Biochemist: A lone proline sits among the strand residues of this site on Fimbrial, a protein from Enterobacteriaceae. Our binder is a nanobody, and both chains are numbered sequentially.

Target: MFRPMPGETIEVDLGDVFAANFRVVGHKPLGARTAELAIPVRCNTGNAGLVNVNLSLTATTDPSYPQAIKTSRPGVGVVVTDSQNNIISPAGGTLPLSIPDDADSIARMNVYPVSTTGVPPETGRFEATATVRINFD

Starting nanobody: QVQLVETGGGLVQAGGSLRLSCATSGFTFDDYIKGWYRQAPGKERELVASIQNGGIRIYADSVKGRFTISRDNAKNTISLEMNSLKPDDTAVYYCNIRYIRDPSYSNWGQGTQVTVSS

The predicted pose of the binder on its target:
Amino acid sequence: MFRPMPGETIEVDLGDVFAANFRVVGHKPLGARTAELAIPVRCNTGNAGLVNVNLSLTATTDPSYPQAIKTSRPGVGVVVTDSQNNIISPAGGTLPLSIPDDADSIARMNVYPVSTTGVPPETGRFEATATVRINFD
Amino acid sequence: QVQLVETGGGLVQAGGSLRLSCATSGFTFDDYIKGWYRQAPGKERELVASIQNGGIRIYADSVKGRFTISRDNAKNTISLEMNSLKPDDTAVYYCNIRYIRDPSYSNWGQGTQVTVSS
Repeated sequence: MFRPMPGETIEVDLGDVFAANFRVVGHKPLGARTAELAIPVRCNTGNAGLVNVNLSLTATTDPSYPQAIKTSRPGVGVVVTDSQNNIISPAGGTLPLSIPDDADSIARMNVYPVSTTGVPPETGRFEATATVRINFD
Repeated sequence: QVQLVETGGGLVQAGGSLRLSCATSGFTFDDYIKGWYRQAPGKERELVASIQNGGIRIYADSVKGRFTISRDNAKNTISLEMNSLKPDDTAVYYCNIRYIRDPSYSNWGQGTQVTVSS
């Protein structure tokens, strides 16, 4: 197994957004950007063909909106989705992948901020941290 | 033709600092995941840190808080600041780029040795 992912910390800086736009719980505020998270993945099982793996996401969830990762900024959470905008729960949600054996691949997710309370947060920078693991089977 | 040249390795005492640099050419810098990997004798190559467009940085838990990855798009360089170095950080460090839309397109540098003595 080359390039294992035993647990990695992801820092995301989504820039500044107007705090006043954090008005609807669970929604990306107007003007906020969605970032693409691309994680290199490589597995070698010794078989030809595709390998089925699960990428699991674990982070401290937001207490008011548990589908979001808690950030350094109260009232701001971070949502992670697959490429079809399905939320990957930060409480151990998974992204299933079929990747070629013994080949470099990329797991792709979308990341964006959301309001967790519907009350505008303080203006400023925020960060979120999550652990990502590859699980076989 | 893509070329990656690592510099900045060497011998350092525990607790010391080093800065690795990777000069890159031959590709559109923003379309690639850029990273540093390391391989110690008898171990698998492991990710140390990566950086990609959108302000996303990834660090191995073993280096978080001690190492910082950065990029300079004008100079096409990727840097790794390594502080509070430990003997366990001893390894060959490799610069890597990987095309975000087709990961089979990737390139590795030749590696630079980092040795941390007690």

How do they meet?

Structural biologist: The nanobody's CDR2 pairs backbone to backbone with the target strand around Glu11, while CDR3 lies by the target's Asp104 and Arg108. All structures and outcomes here are a model's predictions, plausible but untested by experiment.

Biochemist: What does R98M do, in CDR3?

Structural biologist: It is predicted to boost binding. Arg98 forms a salt bridge with the target's Asp104. Methionine gives that up but still touches Asp104 and reaches the target's Pro40 and Ile106, a greasy patch that probably suits a flexible, nonpolar chain. This mutant becomes the best design so far.

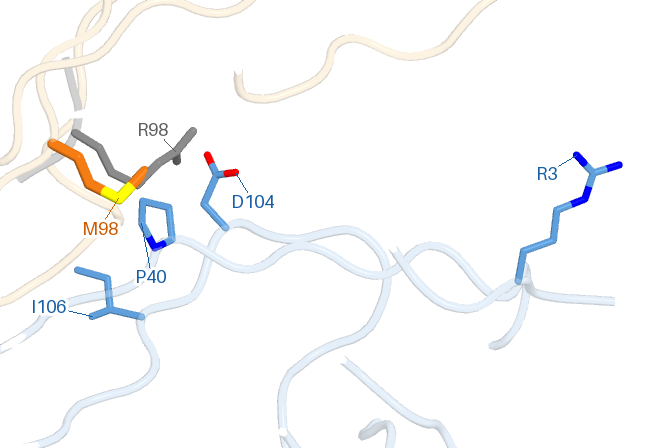
R98M beside target Pro40, Asp104 and Ile106, with the old side chain gray, the new one orange and target residues blue. The close-ups each come from a single predicted structure, whose polar contacts are dashed; the text counts only contacts that most of the models share.

Biochemist: And I56G, in CDR2?

Structural biologist: Predicted binding stays about level, so isoleucine remains. It rests against the target's Val12 and Leu37, which glycine only grazes. The binder's Gln52 picks up Leu37, perhaps compensating.

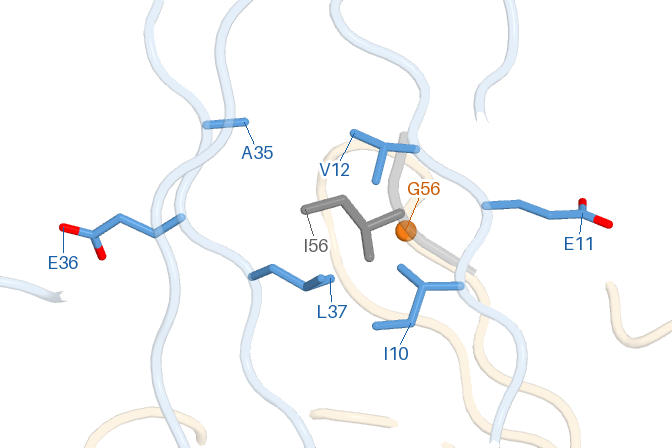
I56G with target Val12 and Leu37.

Biochemist: What about Y59F, also in CDR2?

Structural biologist: It is predicted to leave binding essentially unchanged, and isn't adopted. Either ring lies against the target's Glu11, with the backbone hydrogen-bonded to target Thr9, so the hydroxyl seems dispensable.

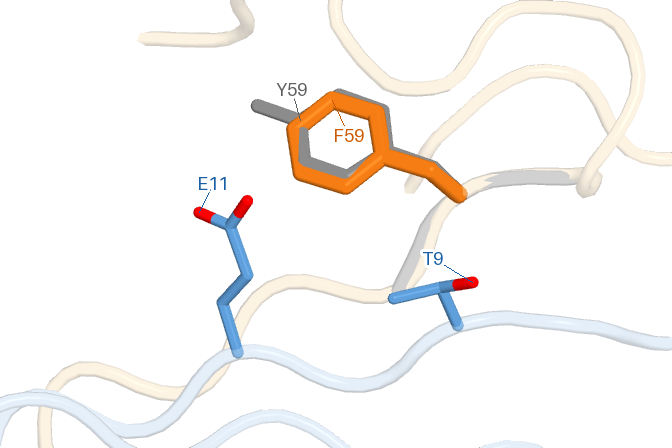
Y59F with target Thr9 and Glu11.

Biochemist: How does S106K fare, in CDR3?

Structural biologist: No real change in binding is expected, and serine stays. It hardly reaches the target's Asp104, whereas lysine makes a salt bridge there. Exposed ion pairs often gain little, because water competes for both charges.

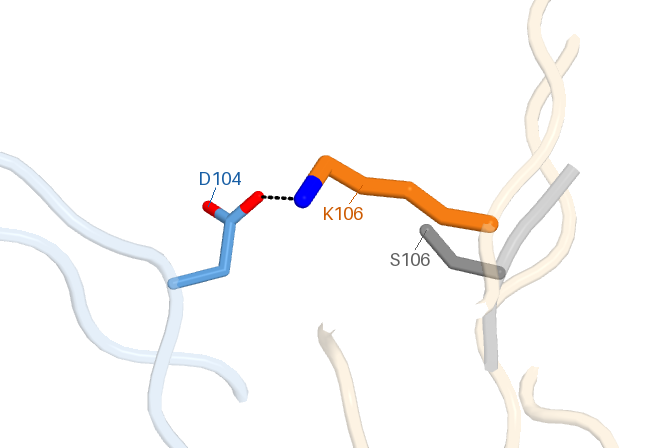
S106K with target Asp104.

Biochemist: And S106Y?

Structural biologist: That is predicted to diminish binding. Like serine, tyrosine only brushes the target's Asp104. The ring adds bulk without finding a partner, though the contacts don't explain the loss.

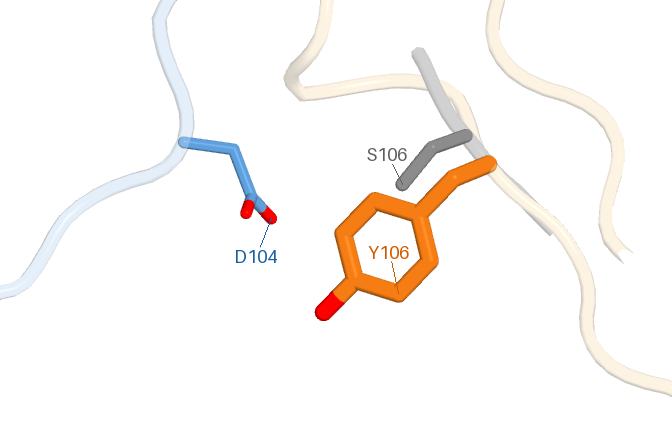
S106Y with target Asp104.

Biochemist: What happens with G55P, in CDR2?

Structural biologist: Modelled binding holds steady, so glycine stays. Proline keeps the backbone hydrogen bond to the target's Asp13 and nestles against Asp13, Leu14 and Ala35. The loop apparently tolerates the rigid ring without profiting from it.

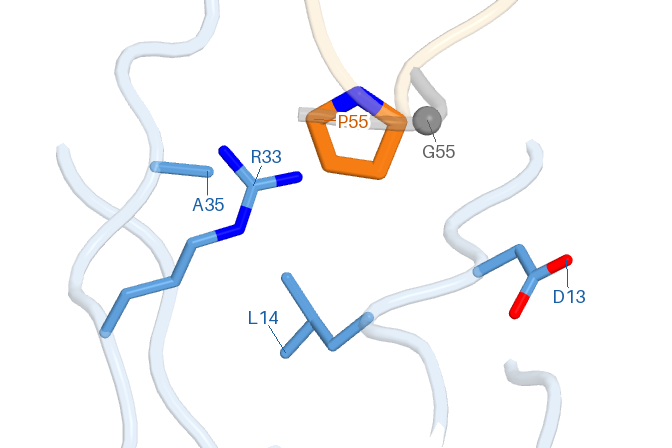
G55P with target Asp13, Leu14 and Ala35.

Biochemist: What about I58F/R101H, spanning CDR2 and CDR3?

Structural biologist: Together they are predicted to diminish binding. Ile58 sits against the target's Glu8, Ile10 and Ile39; phenylalanine trades Glu8 for Leu37. Histidine loses Arg101's salt bridge to target Glu36, though it also eases a like-charge approach to target Arg108. Hydrogen bonds from binder Gly55 and Asp61 to the target strand disappear too. Either mutation could be responsible.

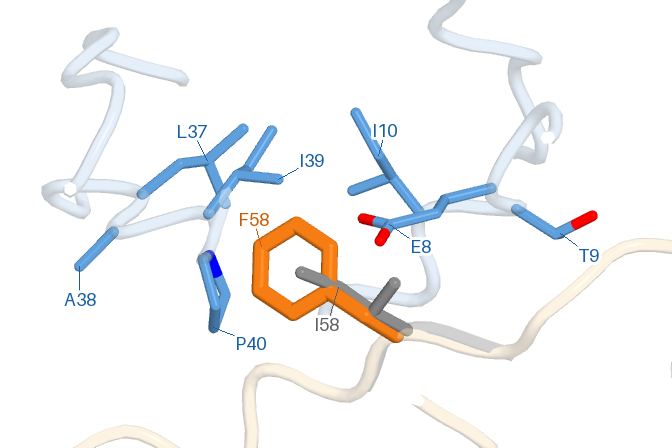
I58F with target Glu8, Ile10, Leu37 and Ile39.

Biochemist: And R57N, within CDR2?

Structural biologist: The mutation is predicted to diminish binding. Arg57 pairs its backbone with the target's Glu11, while asparagine has no lasting contact and the nanobody docks differently. Arginine may help by favoring an extended strand, or by complementing this acidic stretch.

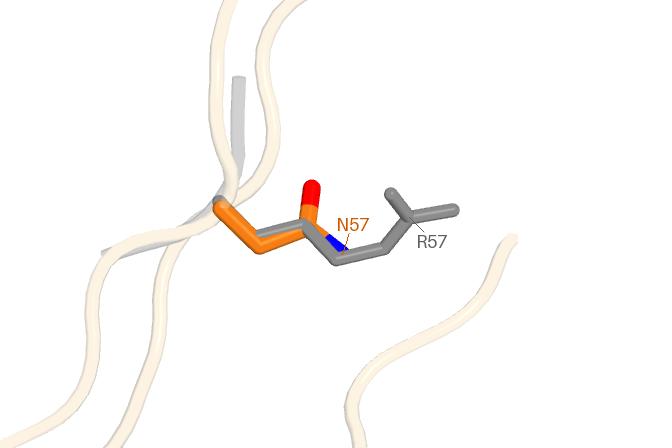
R57N, with the old binder laid onto the new pose.

Biochemist: What does D102Q do, in CDR3?

Structural biologist: It too is predicted to diminish binding. Asp102 only skims the target's Arg108, and glutamine has no stable partner. Losing a distant charge attraction might matter, but so faint a contact is weak evidence.

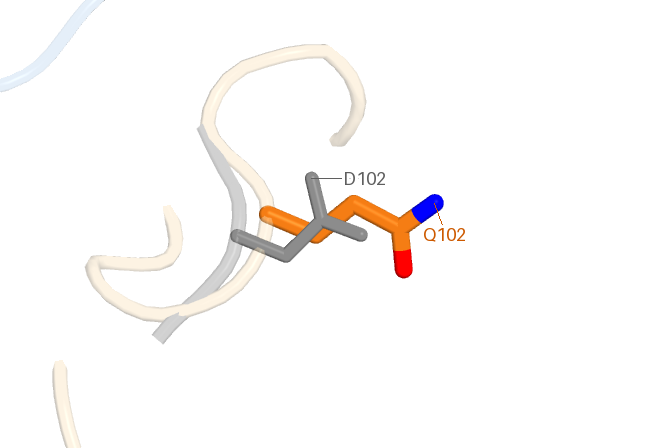
Close-up of D102Q, with no target residue near enough to draw.

Biochemist: Back in CDR2, what about I58S?

Structural biologist: The change is predicted to diminish binding. Serine hydrogen-bonds to the target's Glu8 and still touches Ile10, but loses Ile39, and binder Asp61 lets go of the backbone of target Thr9. A small polar group seems a poor substitute for nonpolar bulk here.

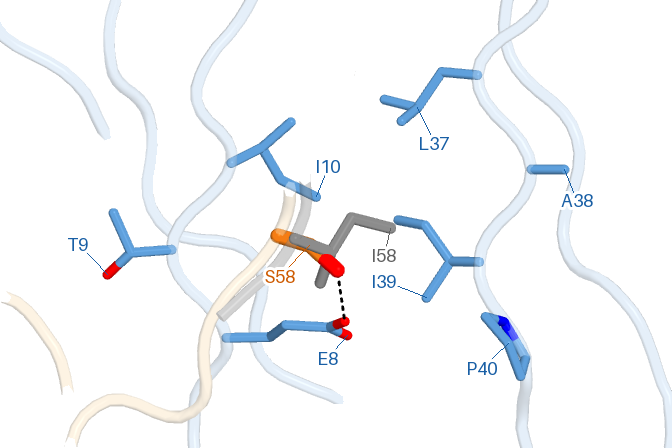
I58S with target Glu8, Ile10 and Ile39.

Biochemist: And G54D/I58E, both in CDR2?

Structural biologist: This pair is predicted to diminish binding sharply. The model can't place the nanobody reliably, so there are no new contacts to read. Gly54 lies near the target's Asp13, and Ile58 against its Glu8 and Ile10. Charge repulsion or a buried carboxylate is plausible, but the mutations can't be separated.

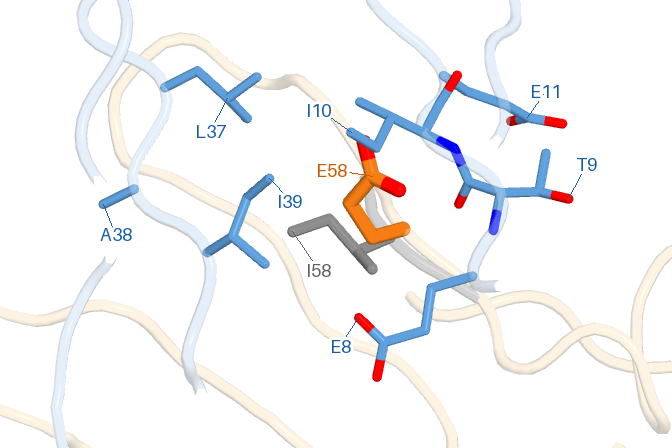
I58E laid onto the earlier design's pose, with target Glu8, Ile10 and Ile39.

Biochemist: How about Y59F/I100K, in CDR2 and CDR3?

Structural biologist: The combination is predicted to boost binding. Phe59 keeps tyrosine's contacts. Like isoleucine, Lys100 leans on the target's Ala38 and bonds through its backbone to target Arg108, but it adds a hydrogen bond to the backbone of target Glu36. Since Y59F alone was neutral, the long chain with a donor at its tip is the likelier cause. Both mutations join Met98 in the best design so far.

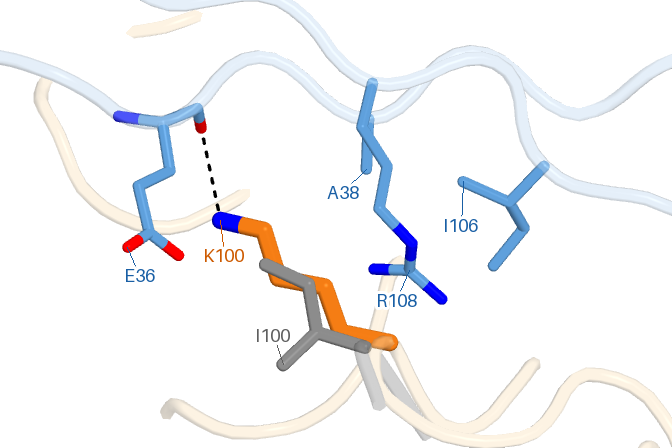
I100K with target Glu36, Ala38 and Arg108.

Biochemist: What does G54Q do in CDR2?

Structural biologist: It is predicted to diminish binding. Glycine barely meets the target, whereas glutamine contacts target Ala35 and hydrogen-bonds to the backbone of Glu36. Binder Lys100 loses its own bond to that backbone, so the two may compete. The loop may also need glycine's flexibility.

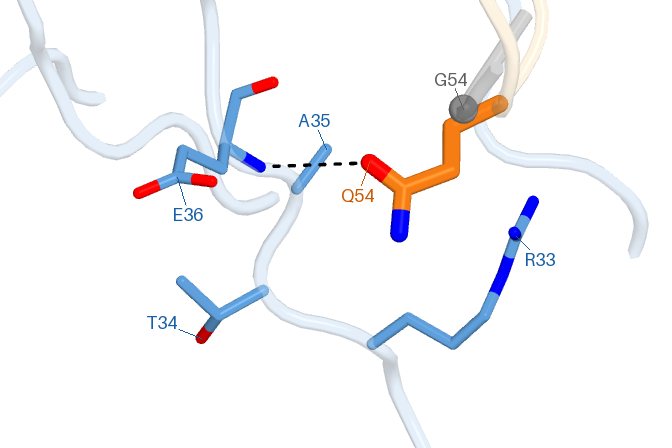
G54Q with target Ala35 and Glu36.

Biochemist: And F59H/M98R, across CDR2 and CDR3?

Structural biologist: These are predicted to diminish binding greatly. Histidine keeps the backbone bond to target Thr9 but loses phenylalanine's contact with Glu11. Arginine restores the salt bridge to target Asp104 and gives up Pro40. That fits the earlier preference for methionine, though each mutation's share is unknown.

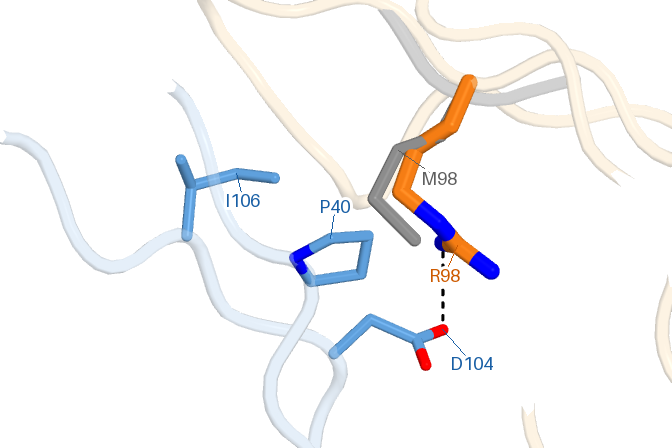
M98R with target Pro40, Asp104 and Ile106.

Biochemist: What about K34T, in CDR1?

Structural biologist: It is predicted to boost binding, and this mutant becomes the best design so far. Neither residue makes lasting contact with the target, so the interface offers no explanation. Threonine favors strands and might steady the neighboring binder Ile33, which rests on target Ala38 and Pro40.

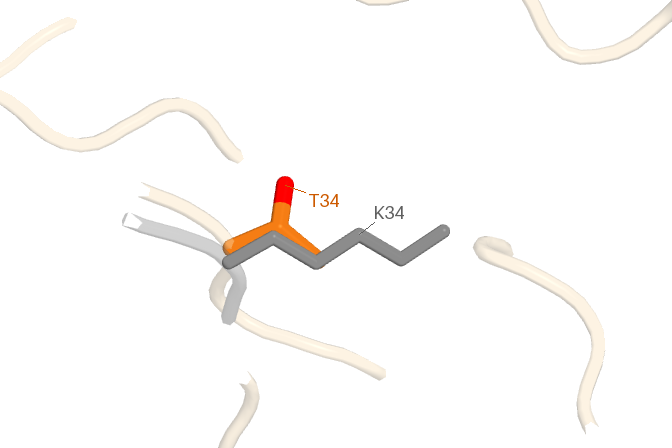
Close-up of K34T, with no target residue near enough to draw.

Biochemist: And I56T/F59Y, in CDR2?

Structural biologist: The pair is predicted to diminish binding substantially. Threonine keeps the target's Leu37 but loses Val12, while tyrosine matches phenylalanine's contacts. Binder Gly55 also loses its backbone bond to target Asp13, suggesting frayed strand pairing. Changes at each position were harmless on an earlier design, so the size of the drop is hard to explain.

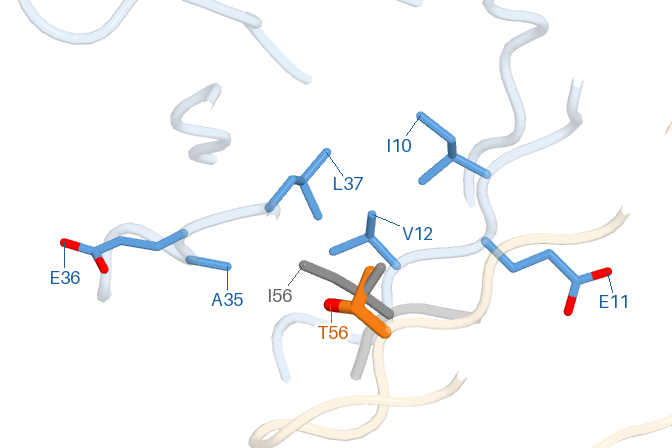
I56T with target Val12 and Leu37.

Biochemist: Which design comes out best overall?

Structural biologist: K34T/Y59F/R98M/I100K, which is predicted to boost binding greatly over the start and has a confidently modelled interface.

Final nanobody: QVQLVETGGGLVQAGGSLRLSCATSGFTFDDYITGWYRQAPGKERELVASIQNGGIRIFADSVKGRFTISRDNAKNTISLEMNSLKPDDTAVYYCNIMYKRDPSYSNWGQGTQVTVSS

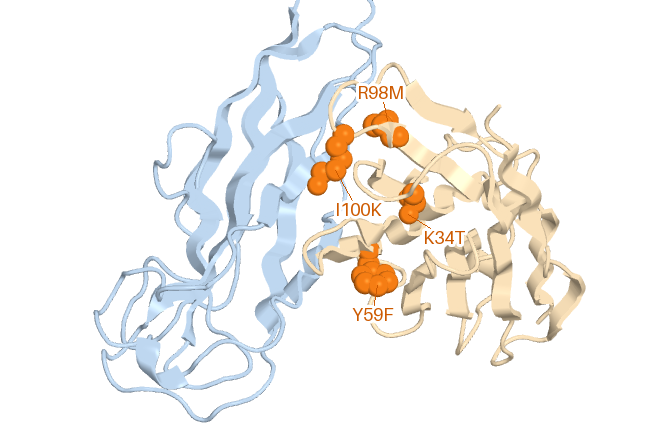
The final complex, with the target pale blue, the binder pale orange and side chains that differ from the start as orange spheres.

Biochemist: So what does this target want from a binder?

Structural biologist: The predictions favor a CDR2 whose backbone pairs with target Thr9, Glu11 and Asp13, supported by framework Asp61. Along that binder segment, they favor glycine at 54, arginine at 57, isoleucine at 58 against target Ile10, and phenylalanine or tyrosine at 59. Position 55 accepts proline, and 56 accepts glycine in at least one setting.

In CDR3, they favor nonpolar Met98 over target Pro40 and Ile106, and probably Lys100 reaching the backbone of target Glu36. The binder's Arg101 and Asp102 are best left in place, and its Thr34 appears to help indirectly.

They disfavor glutamine at binder position 54, serine at 58, tyrosine at 106, and the paired acids at 54 and 58 facing the target's acidic strand. An extra salt bridge or hydrogen bond seems a poor bargain here when it costs nonpolar packing or disturbs the strand pairing.